A protein surface that mixes charged side chains with small nonpolar patches poses a chemical problem: a binder has to cover the patches without leaving the neighboring charges cut off from water and unpaired. The target here, the YjbR protein from Actinopolymorpha (possibly one domain of it), offered such a surface, mostly helical and rich in glutamate. Every structure and binding verdict below was predicted by modeling and scoring the interface, and none was measured.

Target sequence: MNSDQVRELAASFPGAEEYDHGGRPSFRVHGRPRFASGLDENGISLMPGEDAIREAVAEWPEICTEDWHGRRLVSVRVAYPRLPDAVVVELVTEAWAHRAPARLVRAYKARPAHEA

Starting minibinder, 64 residues: SFFSELVRLLAEVVAAELLRARDEARAAGGGNSEEAFRLYRRERERIYQRYERDVRRYLRRLRA

Co-folded model of the target and the binder:
Amino acid sequence: MNSDQVRELAASFPGAEEYDHGGRPSFRVHGRPRFASGLDENGISLMPGEDAIREAVAEWPEICTEDWHGRRLVSVRVAYPRLPDAVVVELVTEAWAHRAPARLVRAYKARPAHEA
Amino acid sequence: SFFSELVRLLAEVVAAELLRARDEARAAGGGNSEEAFRLYRRERERIYQRYERDVRRYLRRLRA
């Protein structure tokens, strides 16, 4: 995927909104803490929760980098041009689901798979 | 617009399935995070294989 495709993907989730953070696109749901930030041509920072961060780095150690604020594992920096498109979709989806209101996540999970 | 449609279709087809697969794997793993991730990866692979077949079928229809 390229940066325009990743930007469109992040904005496609229920309640997702883009805003500017430090001159780069970032994404949040209904004013809640951002689920994605620092989108540029080389990468994006994602906040999918600690377990998903550790799993991504373990699976893709040369492409995904942990980001710590003090002793708190906060985000994963993902070099998305080097990943299969389906993996990028997975990581952005988990980031949105981690930070979105539970009611939106439950409704999203209830969608029929065969209607795609 | 074709690439935009493909990205949107990918998100619509697999994202909800991946989230459901994650929930089911956590339940089946019974609090064991390594077992839950192993189960999730297996189901994730099946989801990706199904999606890949559907995309290939769609691309063949465009050329027909």

The binder began with two helices against the target. On its first helix, Ala15 and Leu19 lay against target Thr93 and Tyr108, while Arg22 paired with target Glu55, Glu90 and Glu94. Its second helix brought Tyr40 and Arg44 to target Glu90. Each round edited the best design so far and was judged against it.

Round 1 changed binder Leu18 to Phe, on the first helix, where the leucine had touched target Glu90. Predicted affinity was higher, and the edit was kept. The ring reached target Val89 as well as Glu90, and binder Tyr51 gained contact with target Asp85. The larger side chain probably covered nonpolar surface that leucine had left open.

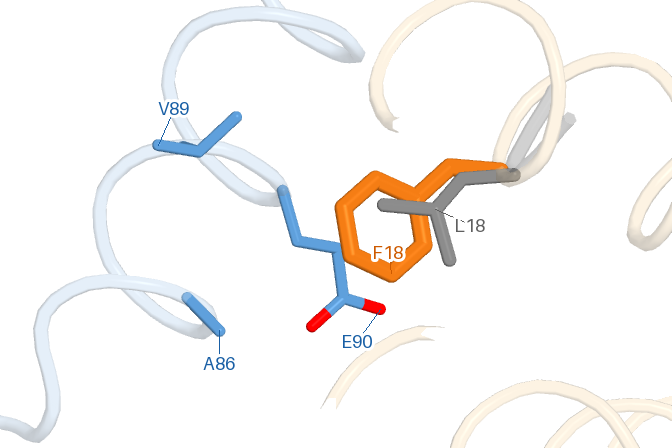
Binder Leu18 to Phe, with the old side chain in gray, the new one in orange, and target Ala86, Val89 and Glu90 in blue. Throughout, dashed lines are the polar contacts of just the one model drawn; some don't hold up in repeat predictions, and the text doesn't count them.

In round 2, binder Tyr51 to Glu replaced a second-helix ring that rested on target Asp85, Ala86 and Val89. The variant was inferior by the score and was dropped. Glutamate made no lasting target contact, and binder Glu12 lost its salt bridge to target Arg111, although binder Val14 reached target Val89. Losing the ring and placing a negative charge near an aspartate were both plausible costs.

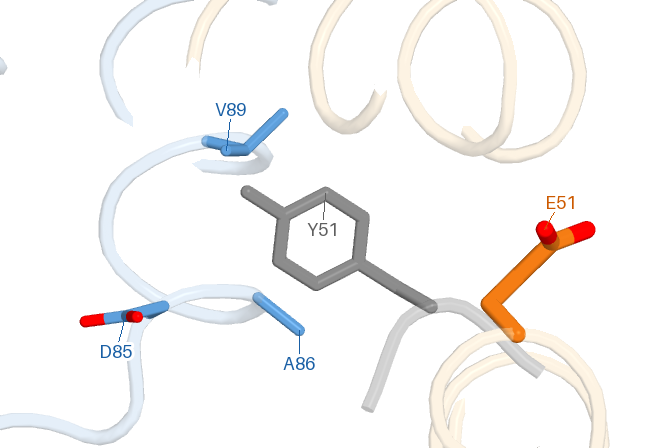
Binder Tyr51 to Glu beside target Asp85, Ala86 and Val89.

Round 3 tried binder Leu19 to His. This first-helix leucine sat among target Thr93, Ala97, Tyr108 and Lys109. Predicted affinity fell sharply, so leucine stayed. The variant could not be placed reliably on the target, leaving its contacts unknown. A flat, polar ring may have been a poor match for a pocket that accommodated a branched hydrocarbon.

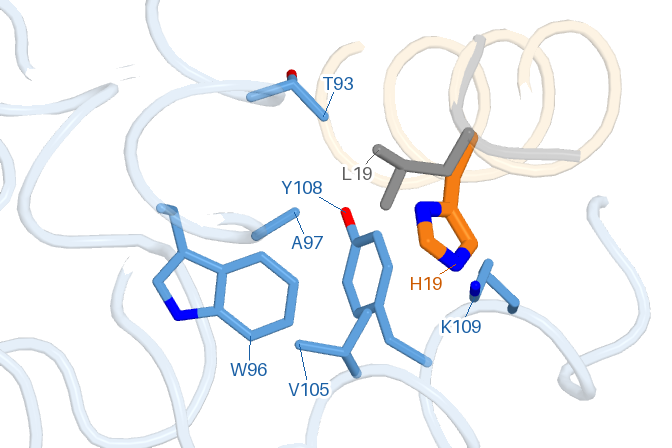
Binder Leu19 to His, overlaid on the earlier design's pose, with target Thr93, Ala97, Tyr108 and Lys109.

Round 4 combined Arg44 to Thr and Tyr51 to Trp on the binder's second helix. The arginine had formed salt bridges with target Glu59 and Glu90, and the tyrosine had covered target Asp85, Ala86 and Val89. The score was essentially unchanged, and neither edit was kept. Tryptophan retained the tyrosine's partners. Threonine only grazed target Glu90, but binder Arg41 took up a salt bridge there, perhaps compensating.

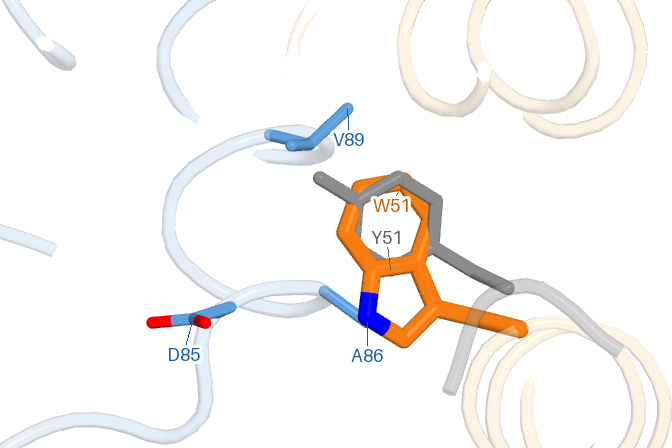
Binder Tyr51 to Trp with target Asp85, Ala86 and Val89.

The edit in round 5 was binder Glu12 to Leu, at a first-helix position that had been salt-bridged to target Arg111. It proved superior by the score and was carried forward. Leucine settled against target Ser12 and Phe13, with a backbone hydrogen bond to target Tyr108. An exposed salt bridge competes with water and often contributes little, so burying nonpolar surface was probably the better trade.

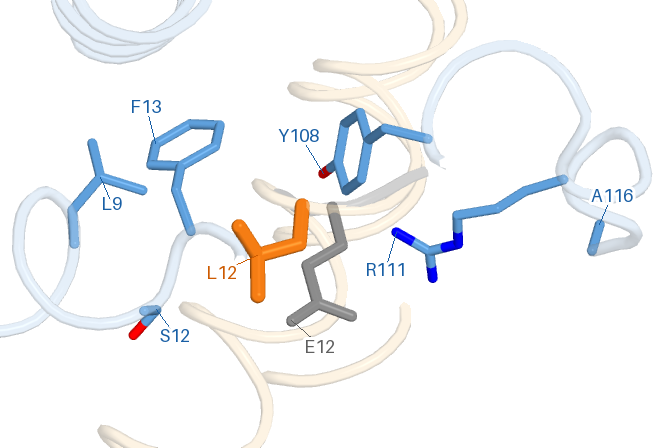
Binder Glu12 to Leu among target Ser12, Phe13, Tyr108 and Arg111.

Round 6 changed binder Leu19 to Phe, in the pocket formed by target Thr93, Ala97, Tyr108 and Lys109. Predicted affinity was far lower, and the edit was discarded. The ring touched the same residues, but the binder shifted. Its Arg22 gained a salt bridge to target Glu90, while its Ala11 left target Val89 and its Leu12 left target Ser12 and Phe13. The pocket seemed to accept a ring only at the expense of nearby packing.

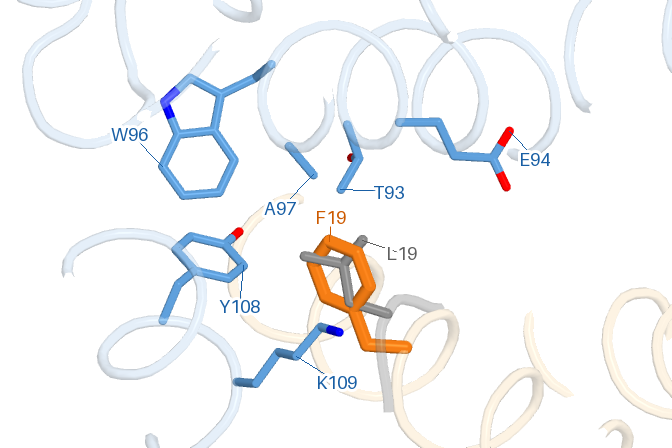
Binder Leu19 to Phe with target Thr93, Ala97, Tyr108 and Lys109.

In round 7, binder Ala15 to Met lengthened a first-helix side chain that faced target Phe13, Thr93 and Tyr108. By the score this was greatly inferior, and alanine remained. Methionine added contact with target Val89, but binder Leu12 lost its packing on target Ser12 and Phe13 and its backbone hydrogen bond to target Tyr108. The extra bulk likely kept the helix from seating closely.

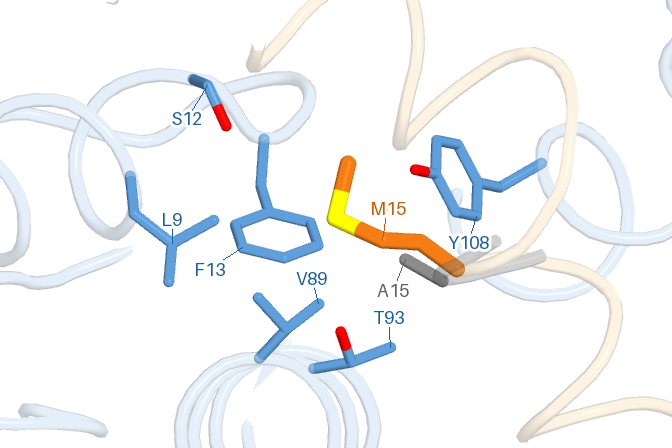
Binder Ala15 to Met amid target Phe13, Val89, Thr93 and Tyr108.

Round 8 tested binder Asp54 to Ser, at a second-helix position with no persistent target contact. Predicted affinity held level, and the edit was not adopted. Serine found no steady partner either, which was consistent with a position facing mostly water.

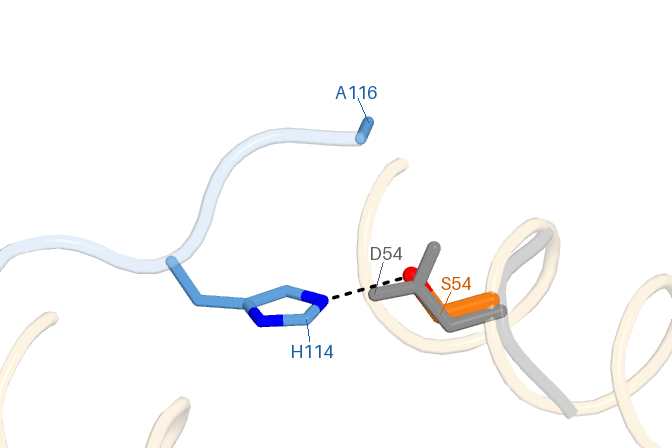
Binder Asp54 to Ser, shown with target His114 and Ala116.

Round 9 changed binder Phe18 to Leu, removing the ring from target Val89 and Glu90. A large drop in predicted affinity followed, so phenylalanine was retained. Leucine touched only the glutamate. This reversal of round 1 supported the idea that covering target Val89 from this position mattered.

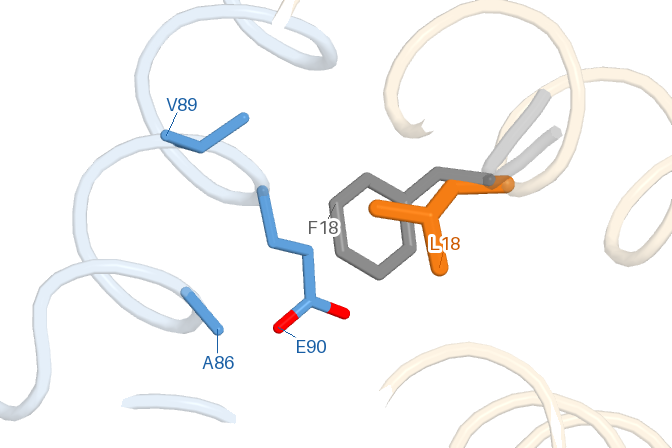
Binder Phe18 to Leu beside target Ala86, Val89 and Glu90.

Round 10 paired binder Leu19 to Val with Tyr40 to Asn. The leucine had filled its pocket at target Thr93, Ala97, Tyr108 and Lys109, while the second-helix tyrosine had leaned on target Glu90 and hydrogen-bonded to it. The pair was far inferior by the score and was rejected. No dependable placement emerged. Both replacements may have been too short to reach the old partners, but their effects could not be separated.

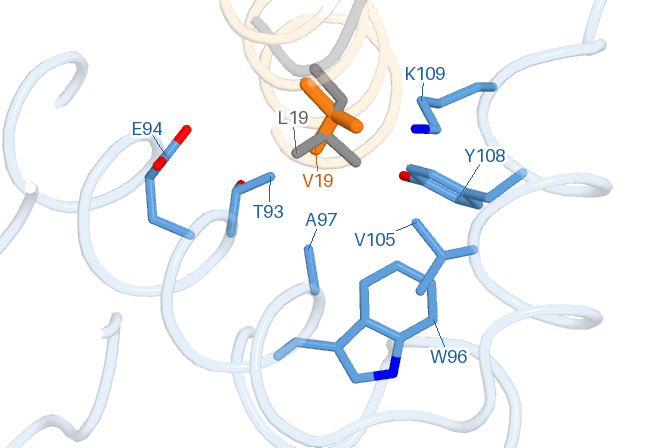
Binder Leu19 to Val, overlaid on the earlier design's pose, with target Thr93, Ala97, Tyr108 and Lys109.

Round 11 made two edits on the binder's first helix, Arg8 to Leu and Val13 to Ala. The arginine had lain against target Glu8 and Ser12, and the valine had only brushed target Tyr108 and His114. Predicted affinity rose, and both edits joined the best design so far. Leucine kept the arginine's partners and added target Leu9, while alanine met target His114. Binder Phe2 gained a backbone hydrogen bond to target Gln5, though binder Leu19 lost touch with target Tyr108. Added nonpolar contact or a closer fit could have explained the gain, since neither edit was tested alone.

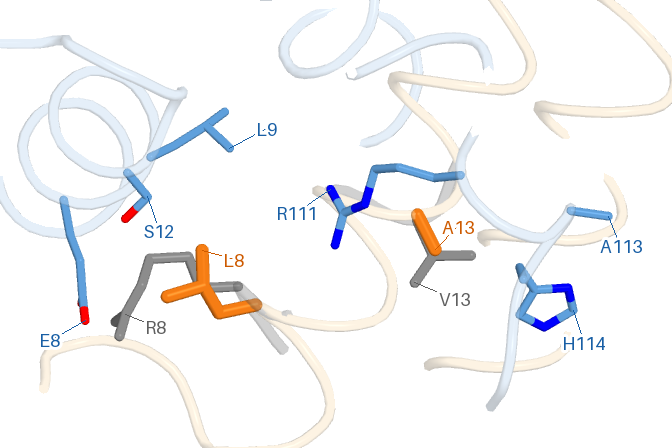
Binder Arg8 to Leu and Val13 to Ala, with target Glu8, Leu9, Ser12 and His114.

In round 12 the binder edits were Ala11 to Ser, on the first helix against target Val89, and Phe37 to Gln, on the second against target Glu55. The variant scored about the same and was set aside. Serine kept the valine contact, glutamine scarcely reached the glutamate, and binder Phe2 lost contacts with target Asp4, Gln5 and Glu8. These losses left no clear mark on the outcome.

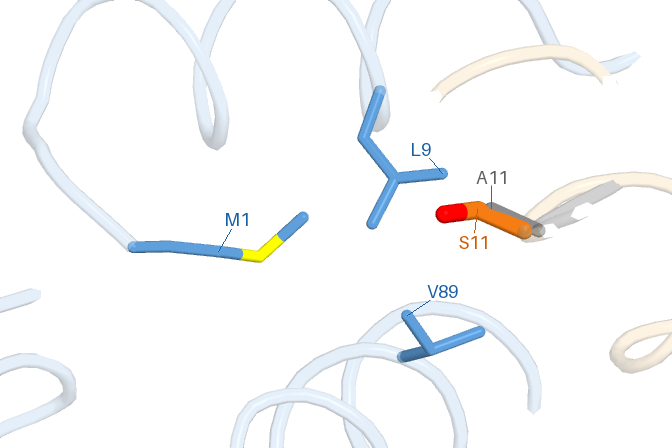
Binder Ala11 to Ser with target Met1, Leu9 and Val89.

Round 13 joined binder Ala16 to Arg with Arg44 to Ala. The first-helix alanine had touched target Tyr108, and the old arginine had bridged target Glu59 and Glu90. Predicted affinity was comparable, so neither edit advanced. The new arginine lay along target Tyr108, Lys109 and Arg111 and hydrogen-bonded to the tyrosine's backbone, but sat near the like charge of Arg111. Binder Ala44 hardly reached target Glu90, which paired with binder Arg41 instead. Gains and losses may have balanced, or each may have been small.

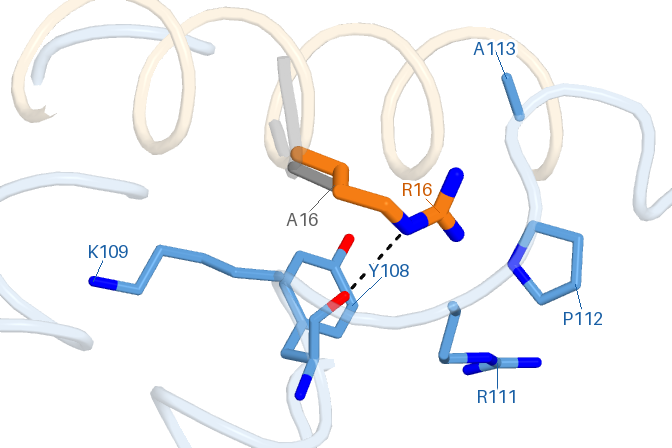
Binder Ala16 to Arg beside target Tyr108, Lys109 and Arg111.

Round 14 isolated binder Arg44 to Ala, removing its salt bridges to target Glu59 and Glu90. The score hardly moved, and arginine stayed. Alanine made only glancing contact, binder Phe18 slipped off target Val89, and binder Arg41 again paired with target Glu90. That neighboring arginine probably made Arg44 dispensable. The contacts did not explain why losing the valine contact cost so little here.

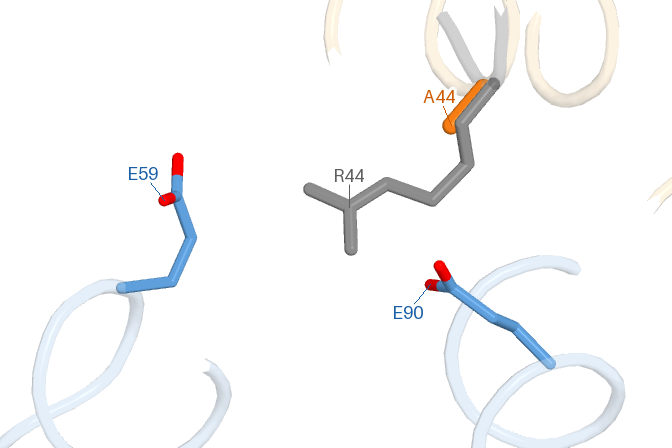
Binder Arg44 to Ala with target Glu59 and Glu90.

Binder Tyr51 to Phe, in round 15, removed the hydroxyl from a ring then resting on target Asp85 and Ala86. Predicted affinity was similar, and the edit was not kept. Phenylalanine held the same contacts. Taken with the glutamate and tryptophan variants, this suggested that the ring mattered more than the hydroxyl.

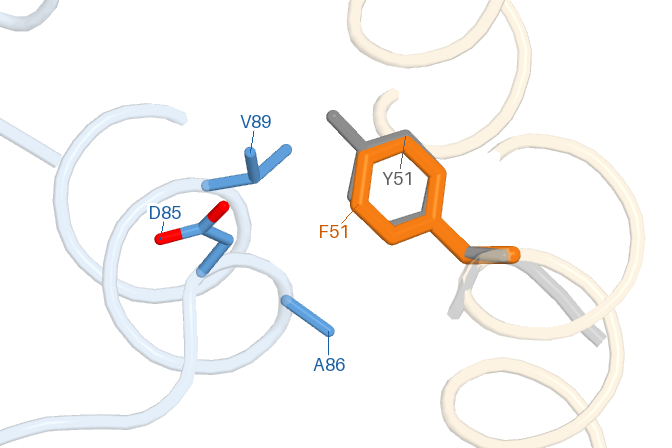
Binder Tyr51 to Phe beside target Asp85, Ala86 and Val89.

Round 16 changed binder Phe2 to Leu and Tyr48 to Arg. The phenylalanine, in the opening loop, had contacted target Asp4, Gln5 and Glu8, and the second-helix tyrosine had covered target Ala86 and Val87. The result was roughly a tie by the score, and both edits were dropped. Leucine made no steady contact, while arginine kept the tyrosine's partners and added salt bridges to target Glu59 and Glu90. Any benefit may have been offset by the detached loop residue or by binder Phe18 leaving target Val89.

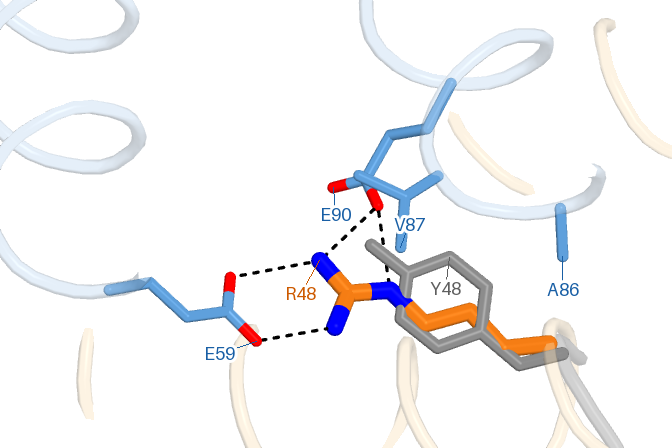
Binder Tyr48 to Arg among target Glu59, Ala86, Val87 and Glu90.

Round 17 tested binder Ala16 to Arg alone, at its contact with target Tyr108. Predicted affinity showed no clear change, so alanine was retained. Arginine repeated the hydrogen bond and packing seen in round 13, and binder Leu19 regained target Tyr108. Repulsion from target Arg111, along with the cost of ordering a flexible side chain, may have canceled these gains.

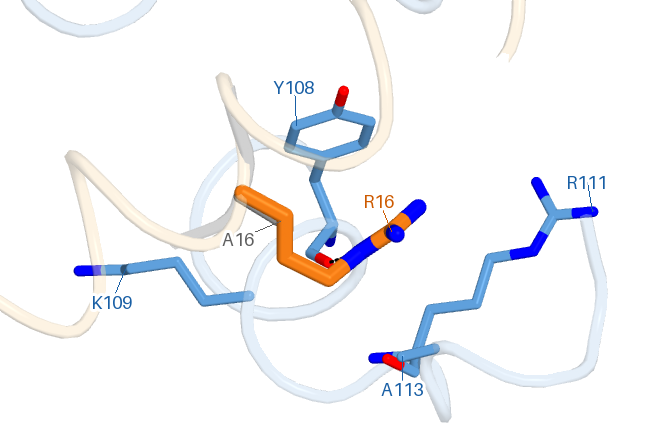
Binder Ala16 to Arg with target Tyr108, Lys109, Arg111 and Ala113.

Round 18 combined binder Phe3 to Leu and Arg50 to Lys. The loop phenylalanine had touched target Met1, Gln5, Glu8 and Leu9, and the second-helix arginine had touched target His114. The variant was about equal by the score and went no further. Leucine kept only the packing on target Gln5 and a backbone hydrogen bond to target Glu8, and lysine had no stable partner. These peripheral side-chain contacts apparently contributed little.

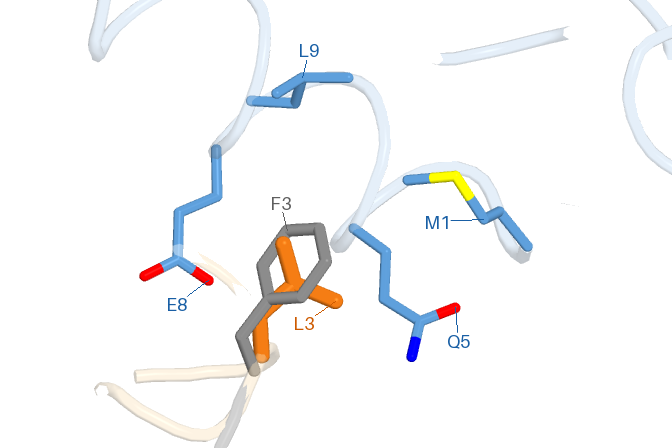
Binder Phe3 to Leu beside target Met1, Gln5, Glu8 and Leu9.

In round 19, binder Ala11 to Ser was tried alone, where alanine met target Val89. Predicted affinity stayed about the same, and the edit was left out. Serine preserved that contact, though binder Phe2 lost its hold on target Gln5. Serine was probably small enough to fit much as alanine had.

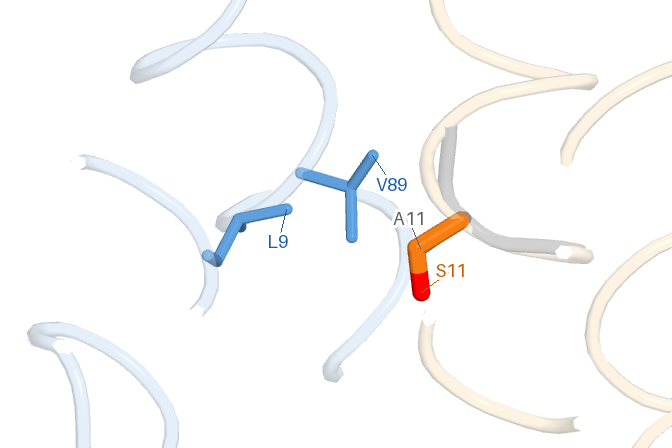
Binder Ala11 to Ser with target Leu9 and Val89.

The best design overall came from round 11 and carried Arg8 to Leu, Glu12 to Leu, Val13 to Ala and Leu18 to Phe. Its predicted affinity was far higher than that of the starting design, and its interface was modeled with confidence.

Final sequence: SFFSELVLLLALAVAAEFLRARDEARAAGGGNSEEAFRLYRRERERIYQRYERDVRRYLRRLRA

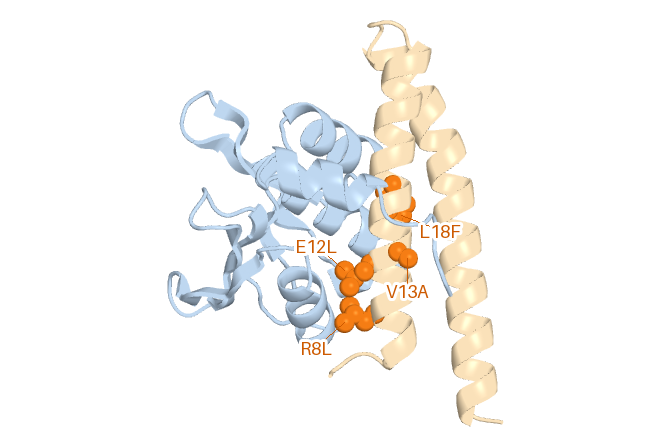
The whole final complex, with the target in pale blue, the binder in pale orange, and side chains that differ from the start as orange spheres.

The predictions favored a closely fitted, nonpolar face on the binder's first helix. That meant phenylalanine at position 18 over target Val89 and Glu90, leucine at 12 against target Ser12 and Phe13, and, as a pair, leucine at 8 and alanine at 13. Size appeared most restricted at binder position 15, where alanine was preferred to methionine, and at 19, where leucine beside target Thr93, Ala97 and Lys109 outscored every variant tried.

Around this core, the predictions favored an aromatic ring at binder position 51. Binder Arg22, Tyr40 and Arg44 met the target's glutamates, and binder Arg20 and Asp23 met target Lys109, although Arg44 was replaceable and the others were never tested alone. New arginines at binder positions 16 and 48 brought no evident gain. The changes to avoid, by these predictions, were a negative charge near target Asp85, a return to leucine at binder position 18, added bulk at 15, and a polar or larger ring at 19.